Scientist: The target is coenzyme PQQ synthesis protein D (PqqD) from Bacillaceae.

Target sequence: MAMGALANQYVTQAAGNVVSQMGSEKVMFNTARGKYYNLGETGGEIWDIMAGPVQIKDIVARLQETYNVSESECRYQVEVFLEMMRKEELIVLGE

Starting nanobody, numbered sequentially along the chain: QVQLVESGGGLVQSGDSLRLSCTASGRTDIIYKMGWYRQAPGKRRELVADIYTNGRTKYADSVKGRFTISRDNTKDTVYLQMNSLKPEDTAVYYCNAKLFLSNESYWGKGTQVTVSS

All structures and effects here come from computation, not from experiment.

What does F100D in the nanobody's CDR3 do?

Colleague: It is computed to be strongly unfavorable. In the starting design, our first baseline, F100 rests against the target's T42, L63, Y67, V69, C74 and Q77. The mutant has no reliable binding pose, probably because aspartate puts a charge into a largely hydrophobic patch that offers nothing to neutralize it.

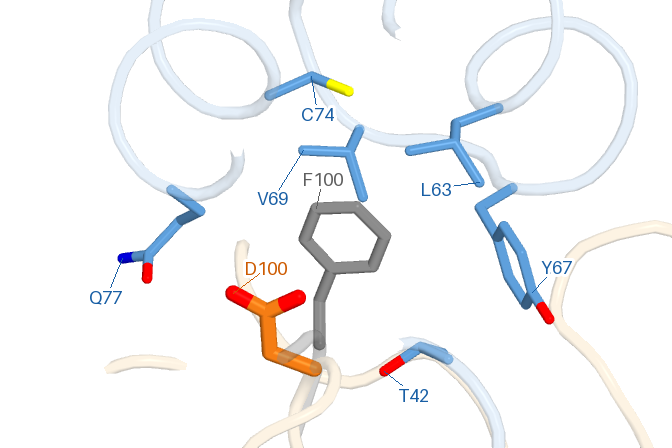
F100D overlaid on the baseline pose near target T42, L63, Y67 and C74, with the old side chain gray, the new one orange and target residues blue. Throughout, dashed lines are the polar contacts of just the one model drawn; the text follows the consensus of the predictions, so the two can differ.

Scientist: What about D29Y/F100W?

Colleague: Computed binding goes down sharply, and no trustworthy pose emerges. In CDR1, tyrosine removes the like-charge pairing of D29 with the target's E73, which ought to be welcome. Tryptophan may be too bulky for the site F100 occupies, though the two mutations can't be separated.

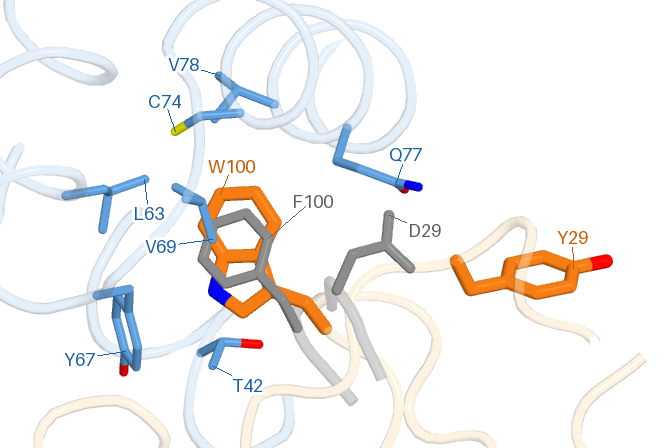
D29Y/F100W, with target T42, L63, Y67, C74 and V78.

Scientist: And K98R/N103T, both in CDR3?

Colleague: That mutant is predicted to bind more tightly and becomes the baseline. K98 has no consistent partner, whereas R98 forms a salt bridge with the target's E25, perhaps thanks to arginine's longer reach. T103 packs against target N38, which N103 only grazes. Either mutation, or both, could account for the gain.

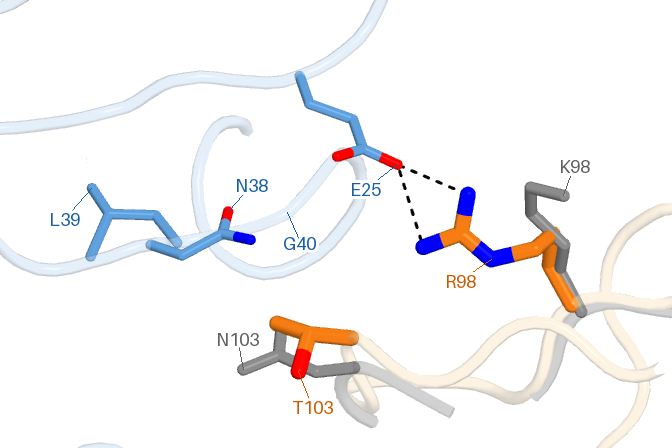
K98R/N103T, with target E25, N38, L39 and G40.

Scientist: How does Y32P/T103R fare?

Colleague: It is predicted to be very harmful, with no dependable pose. Y32 in CDR1 hydrogen-bonds to the target's E41 and packs against E41, T42 and Y67. Proline has neither the hydroxyl nor the aromatic ring, and it constrains the backbone. Arginine may also fit poorly where the compact T103 meets target N38.

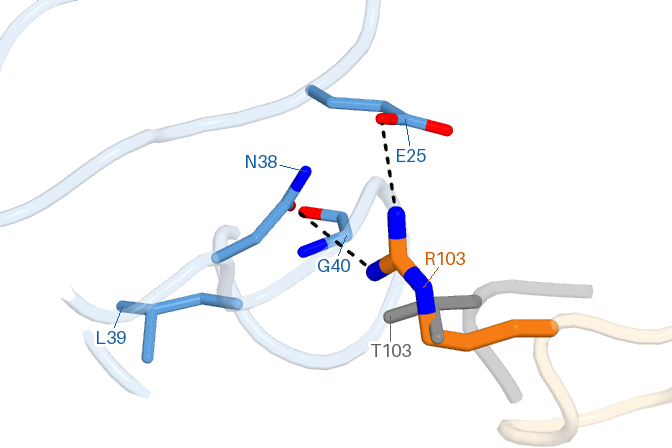
T103R, with target E25, N38, L39 and G40.

Scientist: What happens with R27K/Y32D/T53H/K58R?

Colleague: Computed binding drops steeply, and the complex can't be placed with confidence. In the baseline, CDR1's R27 forms a salt bridge with target E73. In CDR2, T53 hydrogen-bonds to the backbone of target N68, and K58 just brushes target S24. Y32D is a plausible culprit, since it would put an acid beside the target's E41, but it isn't isolated.

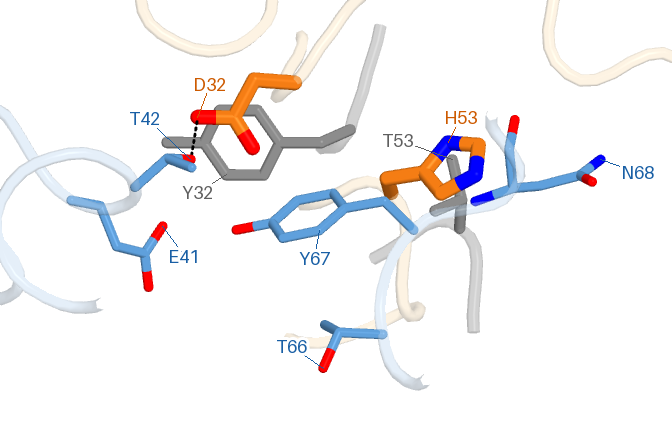
Y32D/T53H, with target E41, T42, Y67 and N68.

Scientist: What is the effect of T53H/F100Y/L101F/S102F?

Colleague: The combination is computed to be highly unfavorable and yields no credible pose. In the baseline, CDR3's L101 nestles among the target's T42, I46, Q77, V78 and F81, with its backbone hydrogen-bonded to T42, while S102 hardly reaches T42. Enlarging these neighboring residues together may overcrowd the loop, and T53H could disturb the bond to target N68.

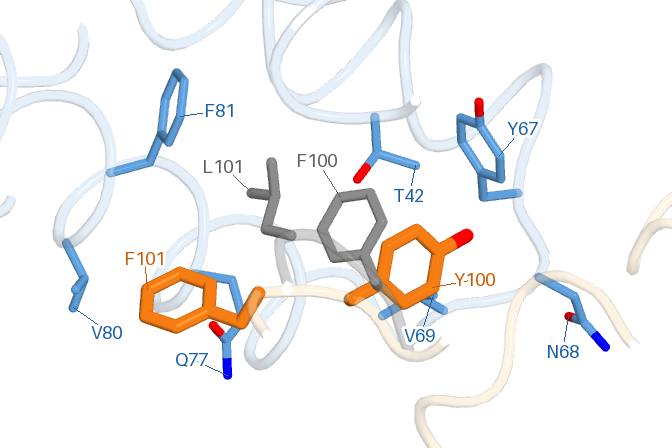
F100Y/L101F overlaid on the baseline pose, with target T42, Y67, Q77 and F81.

Scientist: What about I30G in CDR1?

Colleague: It is predicted to bind more weakly. I30 packs against the target's E73, while glycine only skims E73 and V69. The binder's D29 picks up a hydrogen bond to target S70 and packing with E73, and F100 reaches target V78, but R27 loses its salt bridge to E73. I infer that isoleucine both supplies contact and helps position the loop.

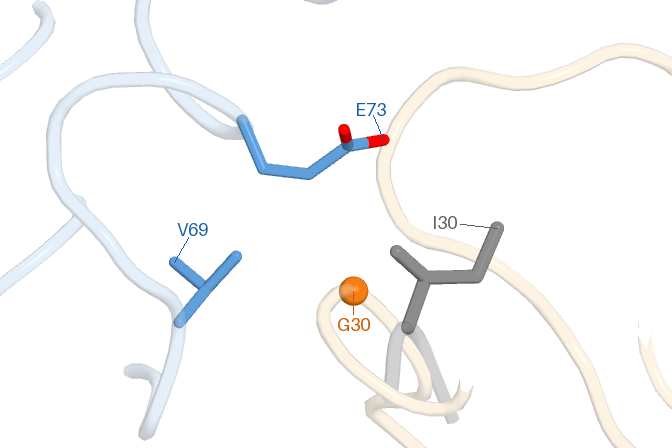
I30G, with target V69 and E73.

Scientist: And F100L?

Colleague: Computed binding goes up, so this is the new baseline. Leucine keeps the packing with the target's T42 and C74 but gives up L63, Y67, V69 and Q77. Meanwhile the binder's I30 gains contact with Q77, and T53 now hydrogen-bonds to the backbone of Y67. Leucine's own contacts don't explain the gain, but a smaller hydrophobic side chain may let the neighboring loops settle better.

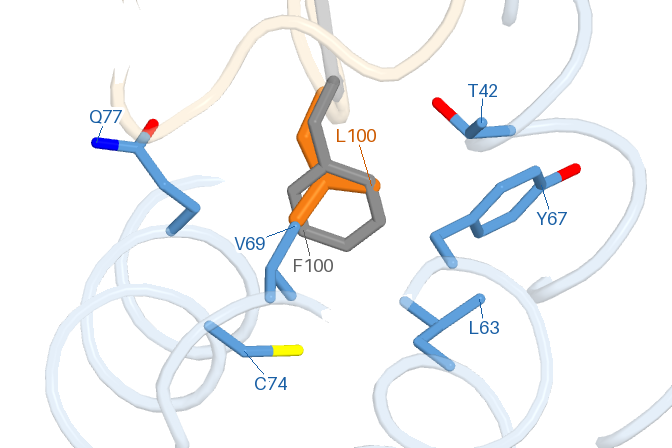
F100L, with target T42, L63, Y67, V69, C74 and Q77.

Scientist: What does Y32T/T53I do?

Colleague: It is predicted to bind far more weakly. T32 still touches the target's Y67 but loses the hydrogen bond to E41 and the packing with E41 and T42. I53 leans on Y67 but has no hydroxyl to bond with its backbone. Contact with target Q77 shifts from I30 to L100. The lost polar anchors probably outweigh the new packing.

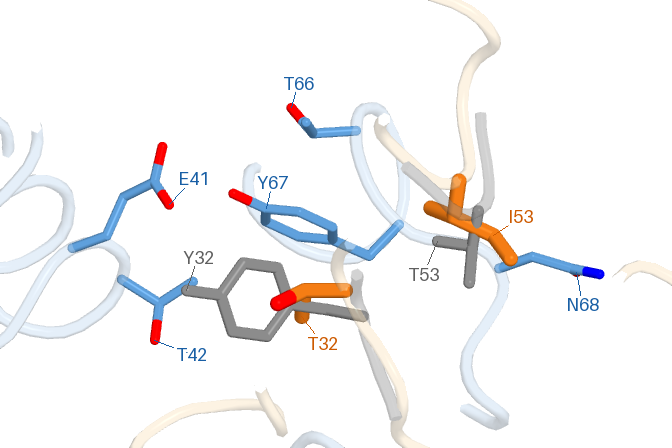
Y32T/T53I, with target E41, T42, T66 and Y67.

Scientist: And Y32L alone?

Colleague: That is predicted to be severely harmful, leaving no reliable pose. Here the loss belongs to position 32 alone. Leucine is hydrophobic, but it can't hydrogen-bond to the target's E41 or lay a flat ring against T42 and Y67, so a greasy side chain is apparently not enough.

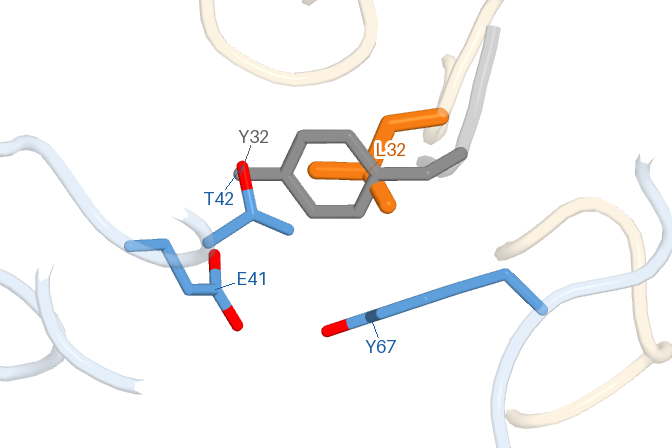
Y32L, with target E41, T42 and Y67.

Scientist: How about Y32F/Y52E?

Colleague: Computed binding falls a long way. F32 keeps tyrosine's packing with the target's E41, T42 and Y67 but lacks the hydrogen bond. In CDR2, Y52 also hydrogen-bonds to E41 and packs against E41 and Y67, whereas E52 makes only glancing contact with Y67. This suggests that E41 needs hydroxyl partners, although the added negative charge could also contribute.

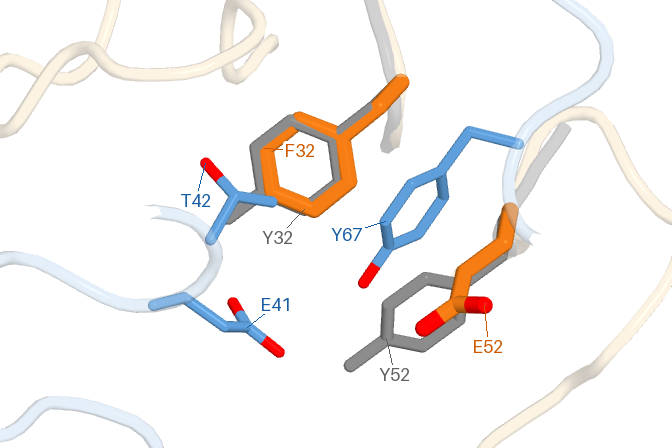
Y32F/Y52E, with target E41, T42 and Y67.

Scientist: What comes of R27F/I30A/T53N/L101I?

Colleague: It is computed to be very unfavorable, with no convincing pose. Phenylalanine can't reproduce R27's salt bridge to target E73, and alanine trims the side chain that covers E73 and Q77. Isoleucine branches nearer the backbone than leucine and may fit L101's pocket poorly. The effect of T53N, at the bond to target Y67, can't be read separately.

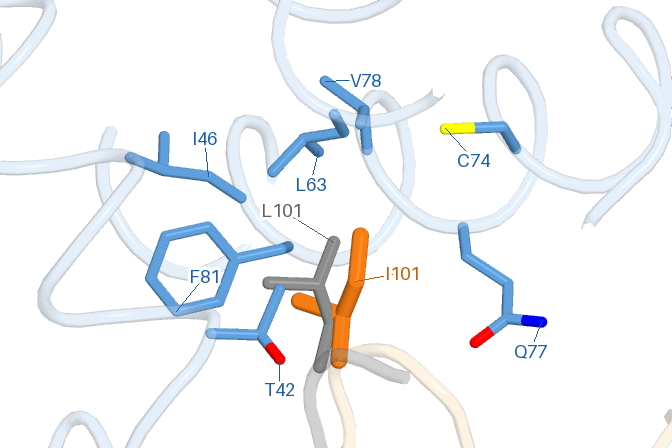
L101I, with target T42, I46, Q77, V78 and F81.

Scientist: And D29R/Y32H/T53I/L101E?

Colleague: Predicted binding is much weaker, and the pose is too uncertain to show contacts. Arginine at 29 could in principle pair with the target's E73. However, L101E would bury a charge near target I46, V78 and F81, while Y32H and T53I remove hydroxyls that bond to E41 and Y67. Any of those could contribute.

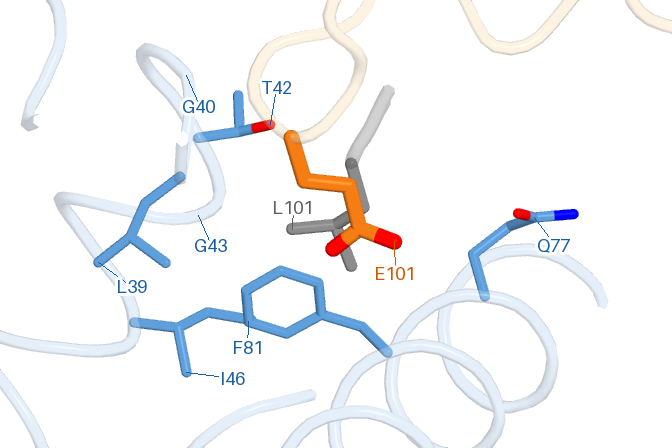
L101E overlaid on the baseline pose, with target T42, I46, Q77 and F81.

Scientist: What about D29S/T53N/K58N/S102E?

Colleague: This set is predicted to be helpful and is carried forward as the baseline. S29 hydrogen-bonds to the target's E73, replacing a likely repulsion. N53 packs against target Y67 and N68 and bonds to the N68 backbone, where T53 bonds to that of Y67. E102 hydrogen-bonds to target Q77, while S102 has no steady partner. N58 gives up a faint contact with target S24.

Elsewhere, L100 gains packing with Y67 and a backbone hydrogen bond to Q77, and R27 loses its salt bridge to E73. Better polar matching is a reasonable explanation, but no single mutation can take the credit.

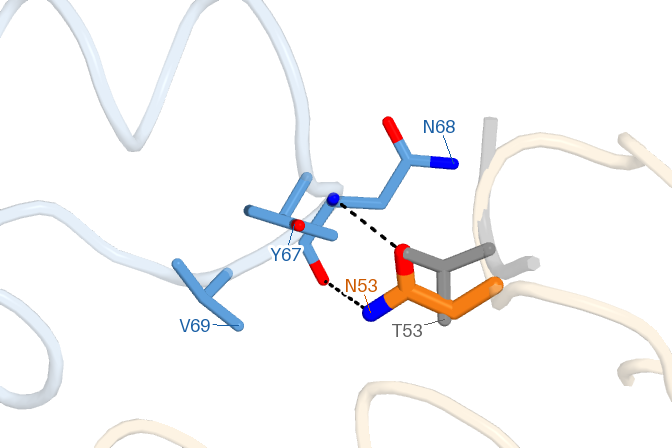
T53N, with target Y67, N68 and V69.

Scientist: What does L101F do by itself?

Colleague: Computed binding goes down markedly. Phenylalanine keeps leucine's contacts and also reaches the target's G43 and L63, but its neighbors shift. S29 loses its bond to target E73, N53 switches its backbone partner from N68 to Y67, and L100 trades target C74 for V69. The larger ring seems to fill the pocket at the expense of the surrounding fit.

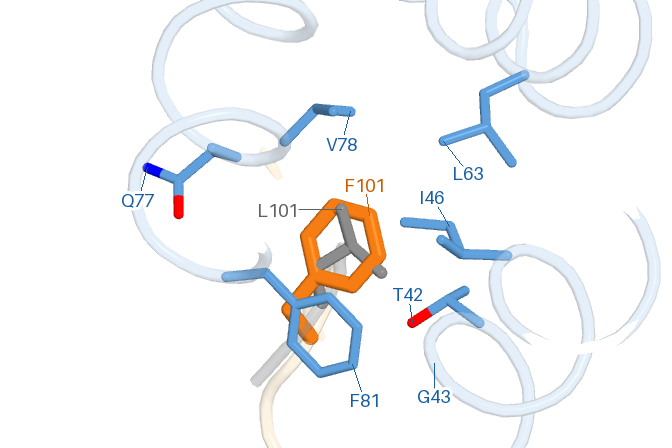
L101F, with target G43, I46, L63, V78 and F81.

Scientist: And Y32W/N53R/L101I/E102L?

Colleague: It is predicted to be highly harmful, and no pose is dependable. Tryptophan lacks the hydroxyl that Y32 offers target E41, and leucine can't make E102's side-chain bond to Q77. Arginine may be too long for N53's place beside target N68, and isoleucine reshapes the side chain in the hydrophobic pocket. Their separate effects are unknown.

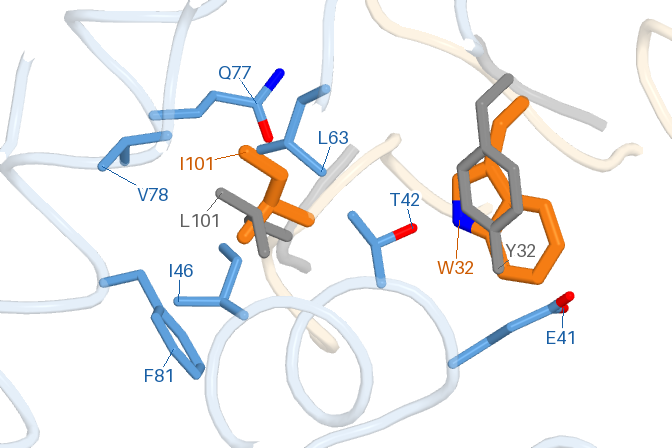
Y32W/L101I, with target E41, T42, I46 and F81.

Scientist: How does K33Y/R98K turn out?

Colleague: The mutant is predicted to bind much more weakly. CDR1's K33 forms a salt bridge with the target's E41, while Y33 finds no stable partner. K98 pairs with E41 instead, abandoning R98's bridge to target E25. CDR1 shifts too: T28 and S29 meet target Q77, and I30 moves from Q77 to V69. S29's bond to E73 and Y52's packing with E41 disappear. Each of these glutamates, E25 and E41, seems to need its own positive partner.

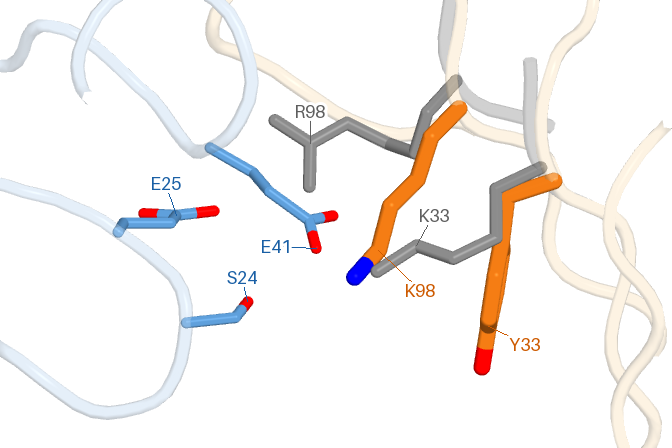
K33Y/R98K, with target S24, E25 and E41.

Scientist: What about N53F/R98Y/L100H/T103N?

Colleague: That is computed to be strongly unfavorable, without a trustworthy pose. Tyrosine removes the charge that pairs with target E25, and phenylalanine removes the amide beside target N68. Histidine brings a polar ring into L100's hydrophobic site, and T103N restores a residue that earlier scarcely met target N38. The cause could be any or all of them.

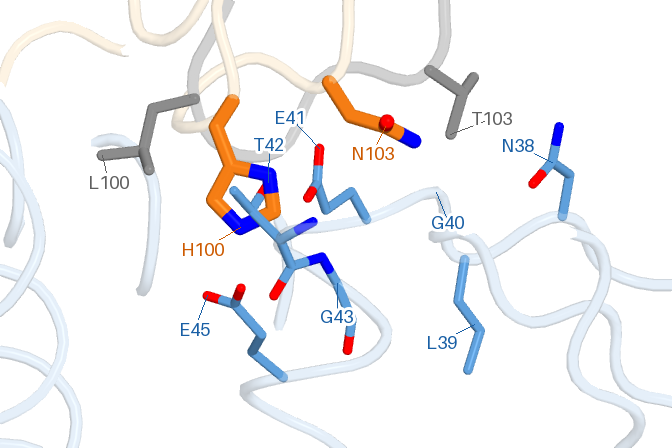
L100H/T103N overlaid on the baseline pose, with target N38, G40, E41 and T42.

Scientist: And S29T/Y52F/L100Y/L101I?

Colleague: Computed binding drops heavily, again with no reliable pose. Threonine keeps a hydroxyl for target E73, but Y52F deletes one that bonds to E41. Tyrosine at 100 and isoleucine at 101 reshape the hydrophobic core of the interface. Each has appeared only in poorly performing combinations, so they are suspects without being tested alone.

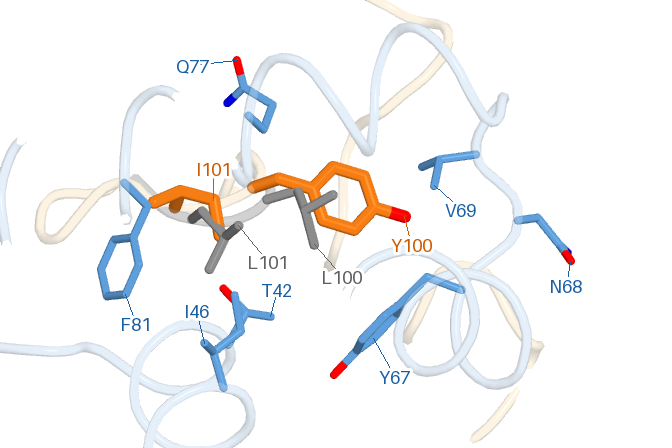
L100Y/L101I, with target T42, I46, Y67, Q77 and F81.

Scientist: Which design is best overall?

Colleague: The one carrying D29S/T53N/K58N/K98R/F100L/S102E/N103T. It is predicted to bind far more tightly than the start, with a confidently modelled interface. In it, R27 hydrogen-bonds to the target's Q77, and N54 to the backbone of target T66.

Its sequence is: QVQLVESGGGLVQSGDSLRLSCTASGRTSIIYKMGWYRQAPGKRRELVADIYNNGRTNYADSVKGRFTISRDNTKDTVYLQMNSLKPEDTAVYYCNARLLLETESYWGKGTQVTVSS

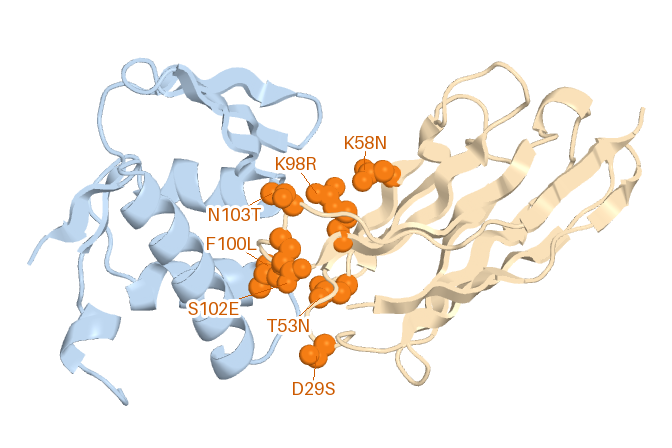
The final complex, with the target pale blue, the binder pale orange and side chains that differ from the start as orange spheres.

Scientist: So what does this target want from a binder?

Colleague: The predictions favor leucines at binder positions 100 and 101, the first against the target's T42, Y67 and C74, the second among I46, V78 and F81. They favor surrounding target E41 with the hydroxyls of Y32 and Y52 and the positive charge of K33, with R98 serving target E25 and I30 covering E73 and Q77. At the rim, they favor the polar side chains of S29, N53, E102 and T103, though these were only introduced in combinations.

They disfavor charge or extra bulk at 100 and 101, replacing Y32, stripping away I30, and removing the partners of target E41. A side chain that touches more of the target is not necessarily favored, because it can cost its neighbors their fit.